Engineer: The target is a PIN domain-containing protein from Thermomonosporaceae, possibly just one domain of it: MAVCARSVSTVRGRRAARLGGVLVLDNDAINKAATDRNVAIFFAAALRKQARLITSSAVLTEILRGSDRDTKLNHVLSSTRAVVEPVTEDLARSAGKLIGDAGFDSTEVVDALVAATAHMYADRAEAAGQQPDVLILTADATHLPGLAGDRKGVRVQNVKDIPSS

The starting design is an 81-residue minibinder: MSDEDLRELDPVRRAYARMYAELMKRILRELRRARERGASREEIEEVKRRIRSNFEQAKWLFGKRIAERVYRSAKREVEAE

Co-folded model of the target and the binder:
């Protein structure tokens, strides 16, 4: 039956797409998840809704030192199965454009890479025919919002606003 | 707030929704107290910003319908005090 075969194939492709959104983490979010139980619960809740947890490889440079203090941070990354996005030429060029558009300078490089990563995931969602649903989690109230701009489906939220018990 | 509203959530997201409900009640009480003592516009707007931020996080985590129901329930409880 052609209708059944067509429907199953089409639905299967669309159902395979991730529907839980994307959570993009900067250094503040990862540090806070390692030390604050409620932020850790937020990360766990995001995984239960099947969100992808993403960070930039540039963020690792900011937070990891190759010592014992890395243990909690590495646990956050592994337990959440966070994807560490490499800084490709395309991503670097995108981040530079965001800096220029916002009127900032090179001191915002890592934040710009985080914002560019969020834009990349929003672009991927649109290319797959999905609504982008990307949340950047940071303690930065100024630069990351400016760098993220008015990209539809990309929002910036302050990790310090997550409830404490 | 009724546990019935949260039954469709998995246990982990349900735990966060309970935290969100309790935090929202605390912030709403802060807003009420700030208004009662004539707090500055800046202080009131910061409390309102915290309400909006937590609502947006809840929406992202468990959807608009549940986030709104929990918020309305928290608001009703605080108003009944």

How does it sit?

Analyst: Every structure and binding outcome here is predicted rather than measured. The binder's second and third helices meet a target helix spanning N38 to K49, nearby strands, and the target's tail around D161 to S164.

Engineer: The first step pairs L23→S with S53→L. Binder L23 rests on target P163, and S53 hydrogen-bonds to target Q157 and D161. Is this likely to harm binding?

Analyst: Yes, it is predicted to be very harmful, so the start remains the current lead. S23 still touches P163 and L53 touches D161, but leucine cannot make serine's hydrogen bonds. Either mutation could be responsible.

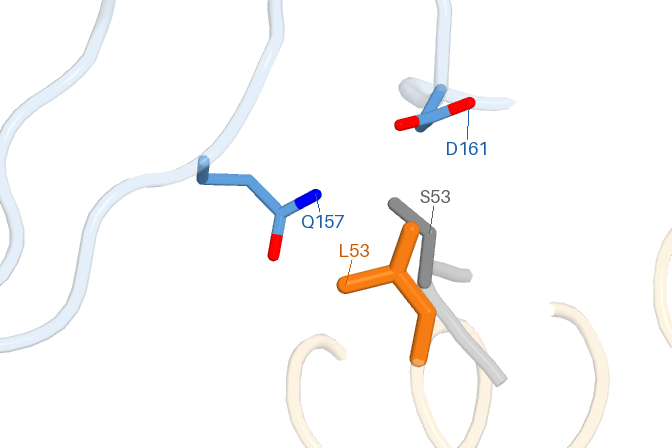
S53→L beside target Q157 and D161, with the old side chain gray, the new one orange and target residues blue. In every panel, a dashed line is a polar contact in that particular model; the text counts only contacts that most of the models share.

Engineer: Binder N54 hydrogen-bonds to the target's D161 backbone, while W60 nestles among target L23, F42, A46, K49, A51 and L135. Is N54→F with W60→R worth synthesizing for tighter binding?

Analyst: No, predicted binding is far worse, and no reliable arrangement emerges. Putting a charge in that largely nonpolar pocket is a plausible cause, though the mutations aren't separated.

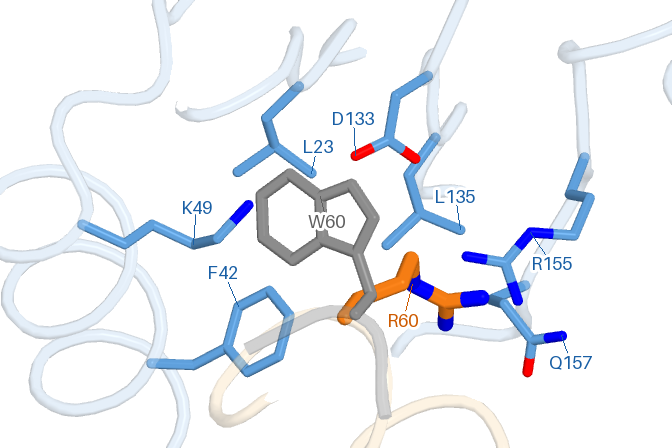
W60→R overlaid on the current lead's pose, near target L23, F42, K49 and L135.

Engineer: Binder R13 lies against target A45 and K49. Could R13→D weaken the interaction?

Analyst: Yes, it is expected to weaken it greatly. The binder's placement becomes uncertain. Aspartate may be too short to replace arginine's packing, despite the positive target residues nearby.

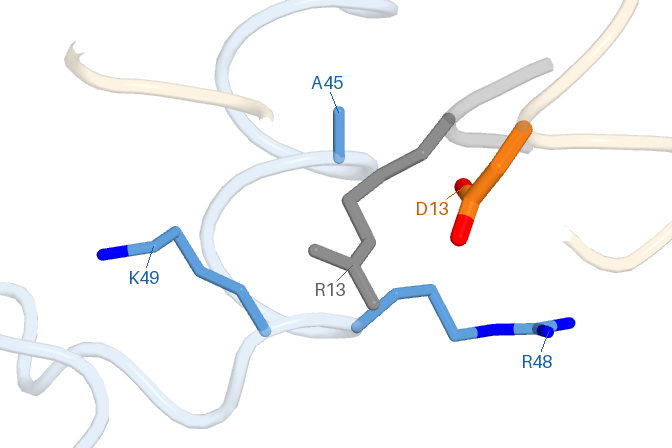
R13→D overlaid on the current lead's pose, with target A45, R48 and K49.

Engineer: Binder D10 forms a salt bridge with target R48, and N54 has its backbone bond to target D161. Does D10→N with N54→D compromise recognition?

Analyst: Yes, severely, in the prediction, leaving no dependable pose. N10 gives up the charge pairing, and D54 may repel D161. Either could matter.

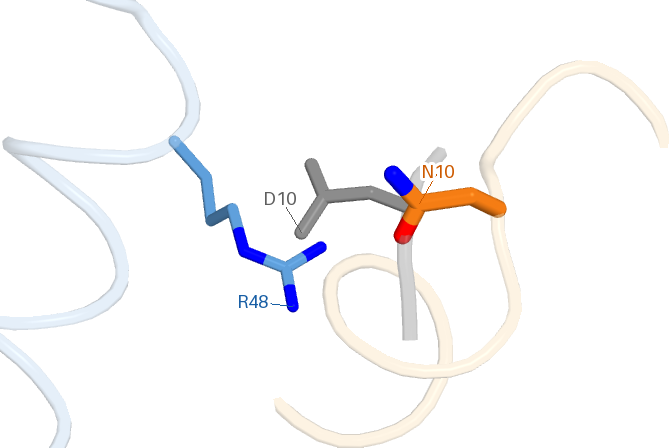
D10→N overlaid on the current lead's pose, beside target R48.

Engineer: What is your verdict on W60→D alone, replacing the tryptophan between target F42 and L135: help, hindrance or neither?

Analyst: A major predicted hindrance. The binder finds no convincing position, probably because a small, charged side chain leaves the pocket unfilled and is costly to bury.

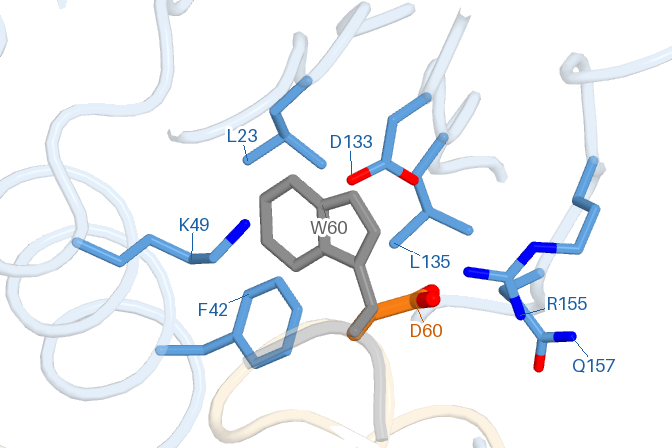
W60→D overlaid on the current lead's pose, near target F42, K49, D133 and L135.

Engineer: Binder R13 leans on target A45 and K49, and E56 pairs with target R155. Is R13→Y with E56→D likely to be harmful?

Analyst: Yes, modelled binding is worse. Y13 touches target A45 and R48 and hydrogen-bonds to the A45 backbone, while D56 only grazes target R155 and Q157. The shorter acid's lost salt bridge may contribute, but packing also shifts around binder V12 and Y16.

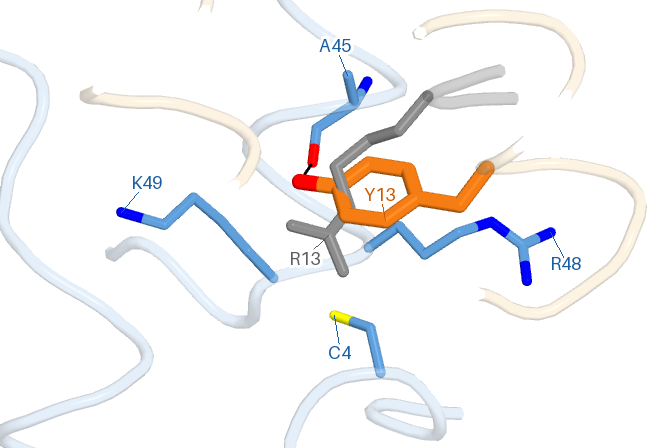
R13→Y with target A45, R48 and K49.

Engineer: Binder V12 sits on target A44, A45 and R48, and binder R49 forms a salt bridge with target D161. Is V12→W with R49→N worth making?

Analyst: No, it is predicted to bind much worse. W12 keeps valine's partners and adds target I41, but N49 makes no lasting contact. The missing salt bridge or tryptophan's bulk could be to blame.

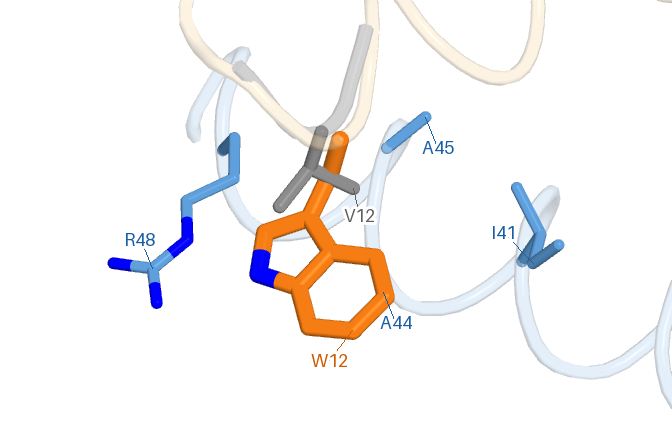
V12→W against target I41, A44, A45 and R48.

Engineer: Could W60→Y, exchanging aromatic rings in the pocket by target A51 and L135, weaken the interaction?

Analyst: Yes, a large loss is predicted, with no trustworthy pose. Being aromatic seems insufficient here. The pocket probably needs the size and shape of tryptophan's fused rings.

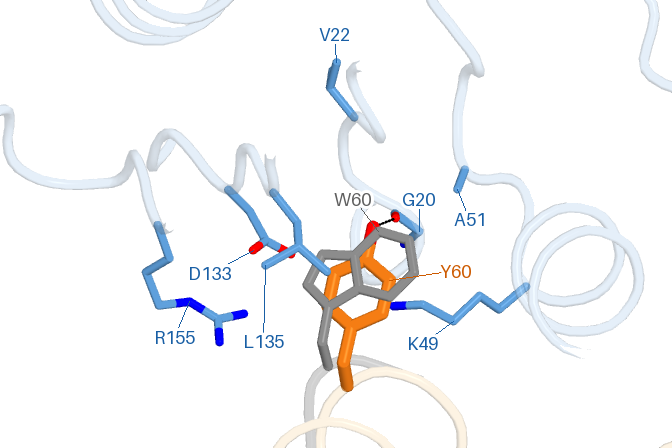
W60→Y overlaid on the current lead's pose, near target V22, K49, A51 and L135.

Engineer: Binder R26 hydrogen-bonds to the target's S164 backbone, and E56 pairs with target R155. Does R26→P with E56→I compromise recognition?

Analyst: Yes, computed recognition suffers. P26 has no stable target contact, and I56 touches R155 without a salt bridge. Both lose polar interactions, and proline may also strain the helix.

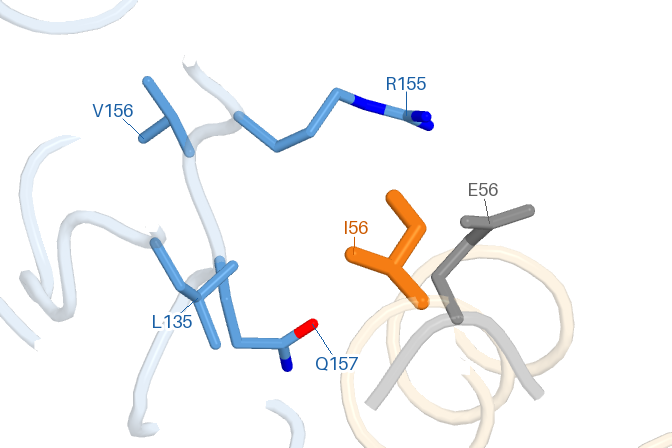
E56→I near target L135, R155 and Q157.

Engineer: Binder M19 lies across target N38 and I41. Is M19→T a help, a hindrance or neither?

Analyst: A hindrance, by the prediction. T19 keeps N38 but loses I41, suggesting that the short, branched threonine lacks methionine's reach.

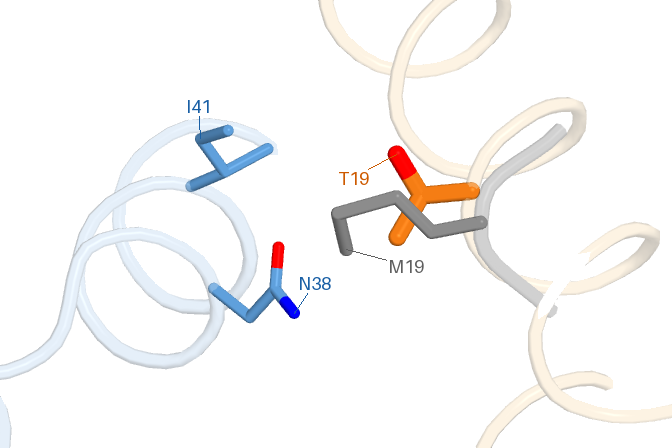
M19→T beside target N38 and I41.

Engineer: Binder D10 and R49 form salt bridges with target R48 and D161, respectively. Is D10→T with R49→K likely to hurt?

Analyst: Yes, predicted binding falls sharply, and the docking is unresolved. Threonine removes a charge, while lysine keeps one with different reach and geometry. Their effects can't be told apart.

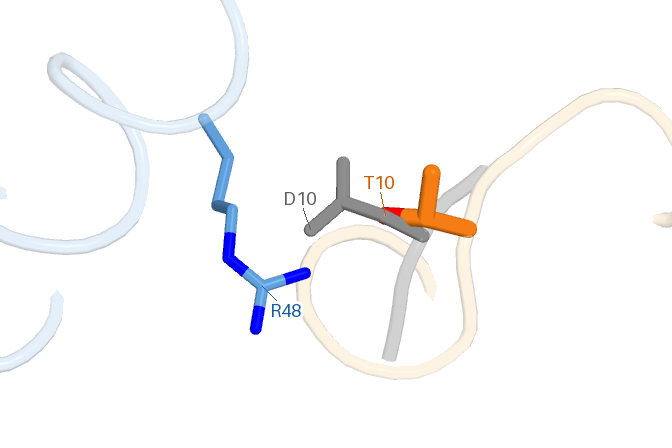
D10→T overlaid on the current lead's pose, beside target R48.

Engineer: Binder L61 is tucked against target F42, A45 and A46. Is L61→K worth synthesizing?

Analyst: No, far weaker binding is expected. No clear pose forms, probably because this nonpolar patch offers nothing to offset burying lysine's charge.

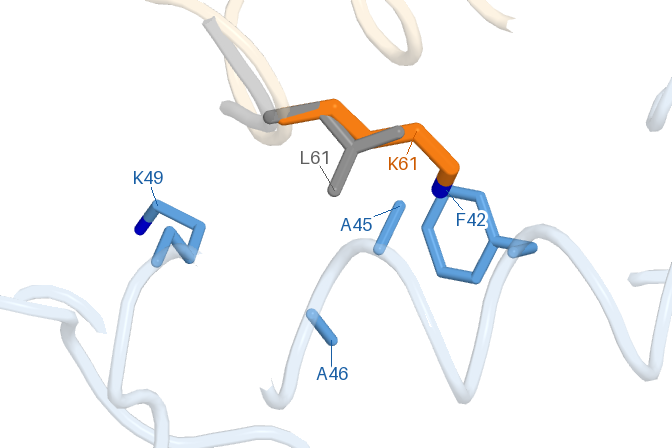
L61→K overlaid on the current lead's pose, with target F42, A45, A46 and K49.

Engineer: Binder Q57 touches target Q157. Could Q57→M weaken the interaction?

Analyst: Unlikely; it is predicted to strengthen it, and this variant becomes the current lead. M57 keeps Q157 and also reaches target F42 and I162, although binder Y16 lets go of I162. A flexible, nonpolar side chain seems well suited to spanning the target's helix and tail.

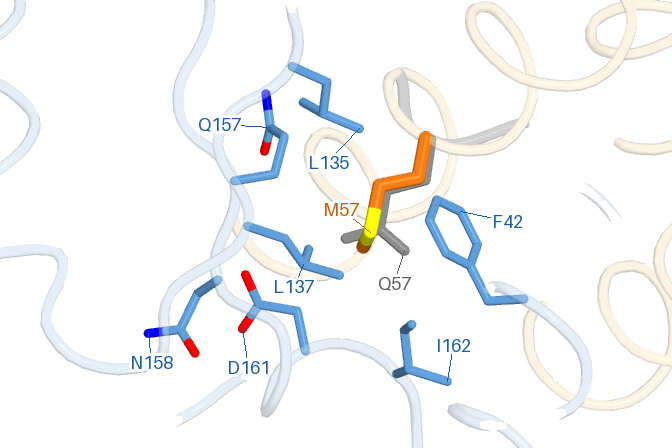
Q57→M among target F42, Q157, D161 and I162.

Engineer: With M57 in place, binder V12 touches target A44, A45 and R48, and Y16 covers target I41 and F42. Does V12→E with Y16→V compromise recognition?

Analyst: Yes, modelled recognition is much poorer. E12 gains a salt bridge to R48 but leaves the alanines, while V16 touches I41 and A45 but misses F42. The lost nonpolar packing may outweigh the new charge pair.

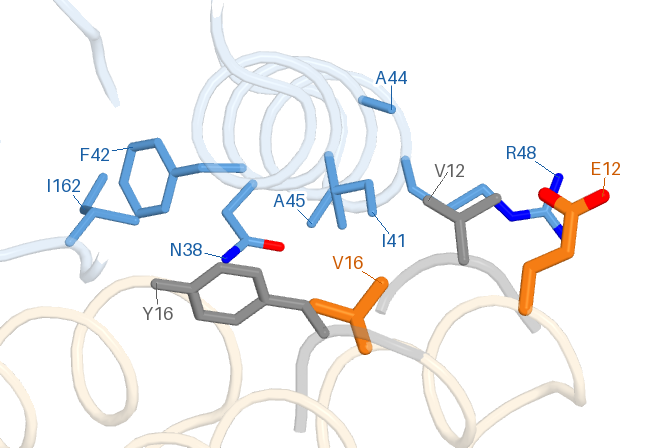
V12→E and Y16→V along target I41, F42, A44, A45 and R48.

Engineer: What is your verdict on L61→E, replacing the leucine on target F42, A45 and A46?

Analyst: A large predicted hindrance. The binder adopts a different pose, with E61 forming a salt bridge to target K72. As with lysine, the original patch appears to reject a charge.

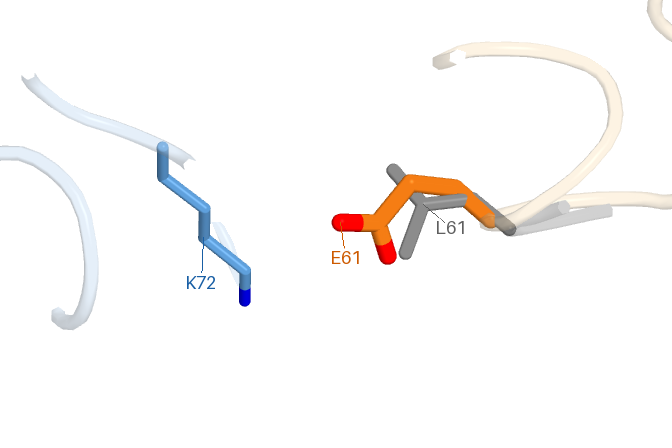
L61→E with target K72, the earlier binder overlaid on the variant's pose.

Engineer: This step combines L61→E at that same patch with S53→N, where serine hydrogen-bonds to target Q157 and D161. Is the pair likely to be harmful?

Analyst: Yes, computed binding is far below the current lead's, with no settled placement. L61→E could account for that alone, so we learn little about N53.

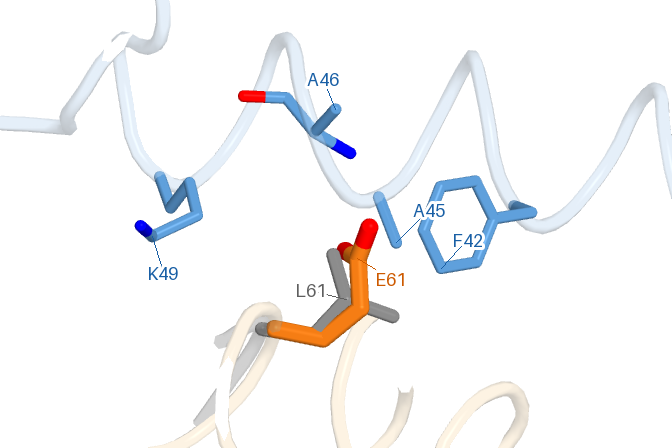
L61→E overlaid on the current lead's pose, with target F42, A45, A46 and K49.

Engineer: Binder N54 bonds to the target's D161 backbone, and K59 sits near the similarly charged target R155. Is N54→L with K59→R worth making?

Analyst: Yes, it is predicted to bind better, and both mutations join M57 in the current lead. L54 trades the hydrogen bond for packing against target I162, while R59 still faces R155. Binder M57 also gains target D161, and L61 gains target K49. Added nonpolar contact is a plausible reason, but neither mutation is tested alone.

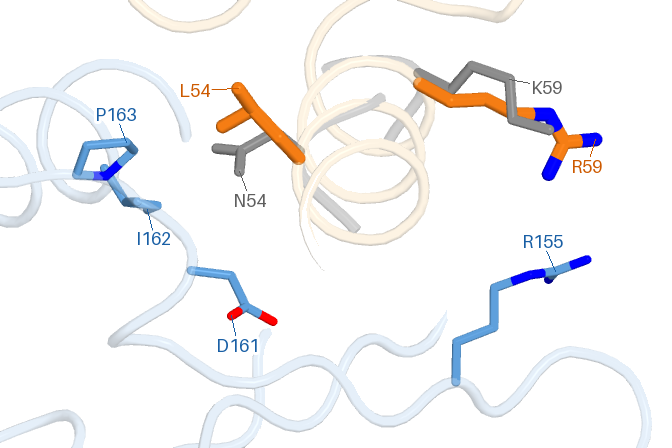
N54→L and K59→R near target R155, D161, I162 and P163.

Engineer: Binder R13 rests on target A45 and K49, and R50 just brushes target D161. Could R13→E with R50→Y weaken the interaction?

Analyst: Yes, it is expected to weaken it greatly, so the current lead stands. E13 forms a salt bridge with K49, and Y50 hydrogen-bonds to the D161 backbone. However, binder R26, I27 and L54 lose their contacts with target S164, P163 and I162. Loosening that hold on the tail may cost more than the new bonds return.

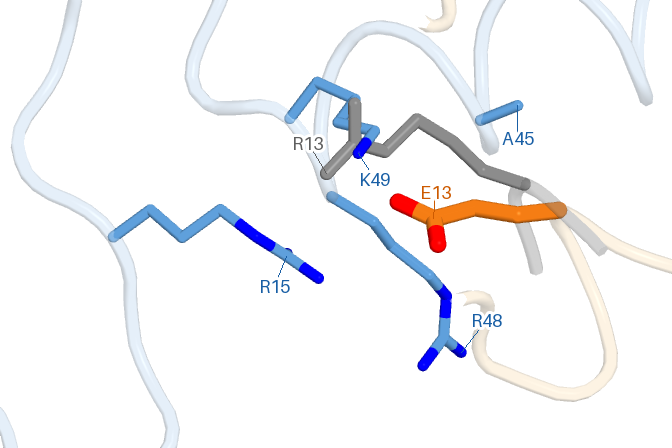
R13→E near target A45, R48 and K49.

Engineer: Which design comes out best overall?

Analyst: The one carrying N54→L, Q57→M and K59→R, which is predicted to bind far better than the start, with a confidently modelled interface: MSDEDLRELDPVRRAYARMYAELMKRILRELRRARERGASREEIEEVKRRIRSLFEMARWLFGKRIAERVYRSAKREVEAE

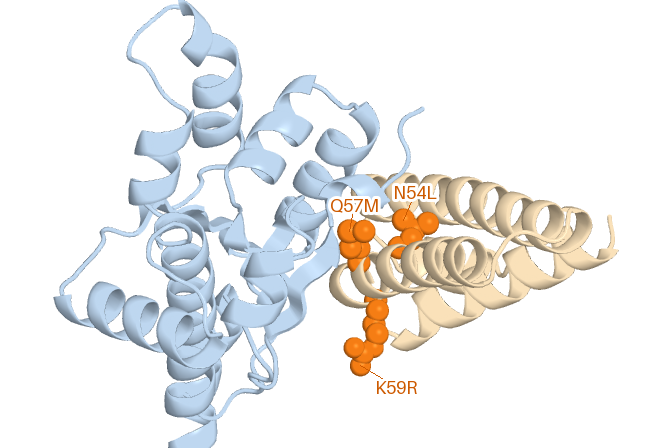
The final complex, with the target pale blue, the binder pale orange and the mutated side chains as orange spheres.

Engineer: So what does this target want from a binder?

Analyst: The predictions favor a nonpolar core around target F42. On the binder, that means tryptophan at 60, leucine at 61 and methionine at 57, reaching toward target I162. Leucine at 54 appears to extend this core, though it is favored only as tested, alongside arginine at 59. Along the target helix, the long R13 and M19 are preferred to the shorter replacements tried, with V12 and Y16 packing beside them.

Around the rim, the favored designs keep salt bridges from binder D10, R49 and E56 to target R48, D161 and R155, plus the hydrogen bonds of binder S53 and R26. That evidence comes from paired mutations, so each position's share is uncertain.

The predictions argue against either charge at 61, replacing W60 even with tyrosine, and gaining a salt bridge at the expense of existing packing.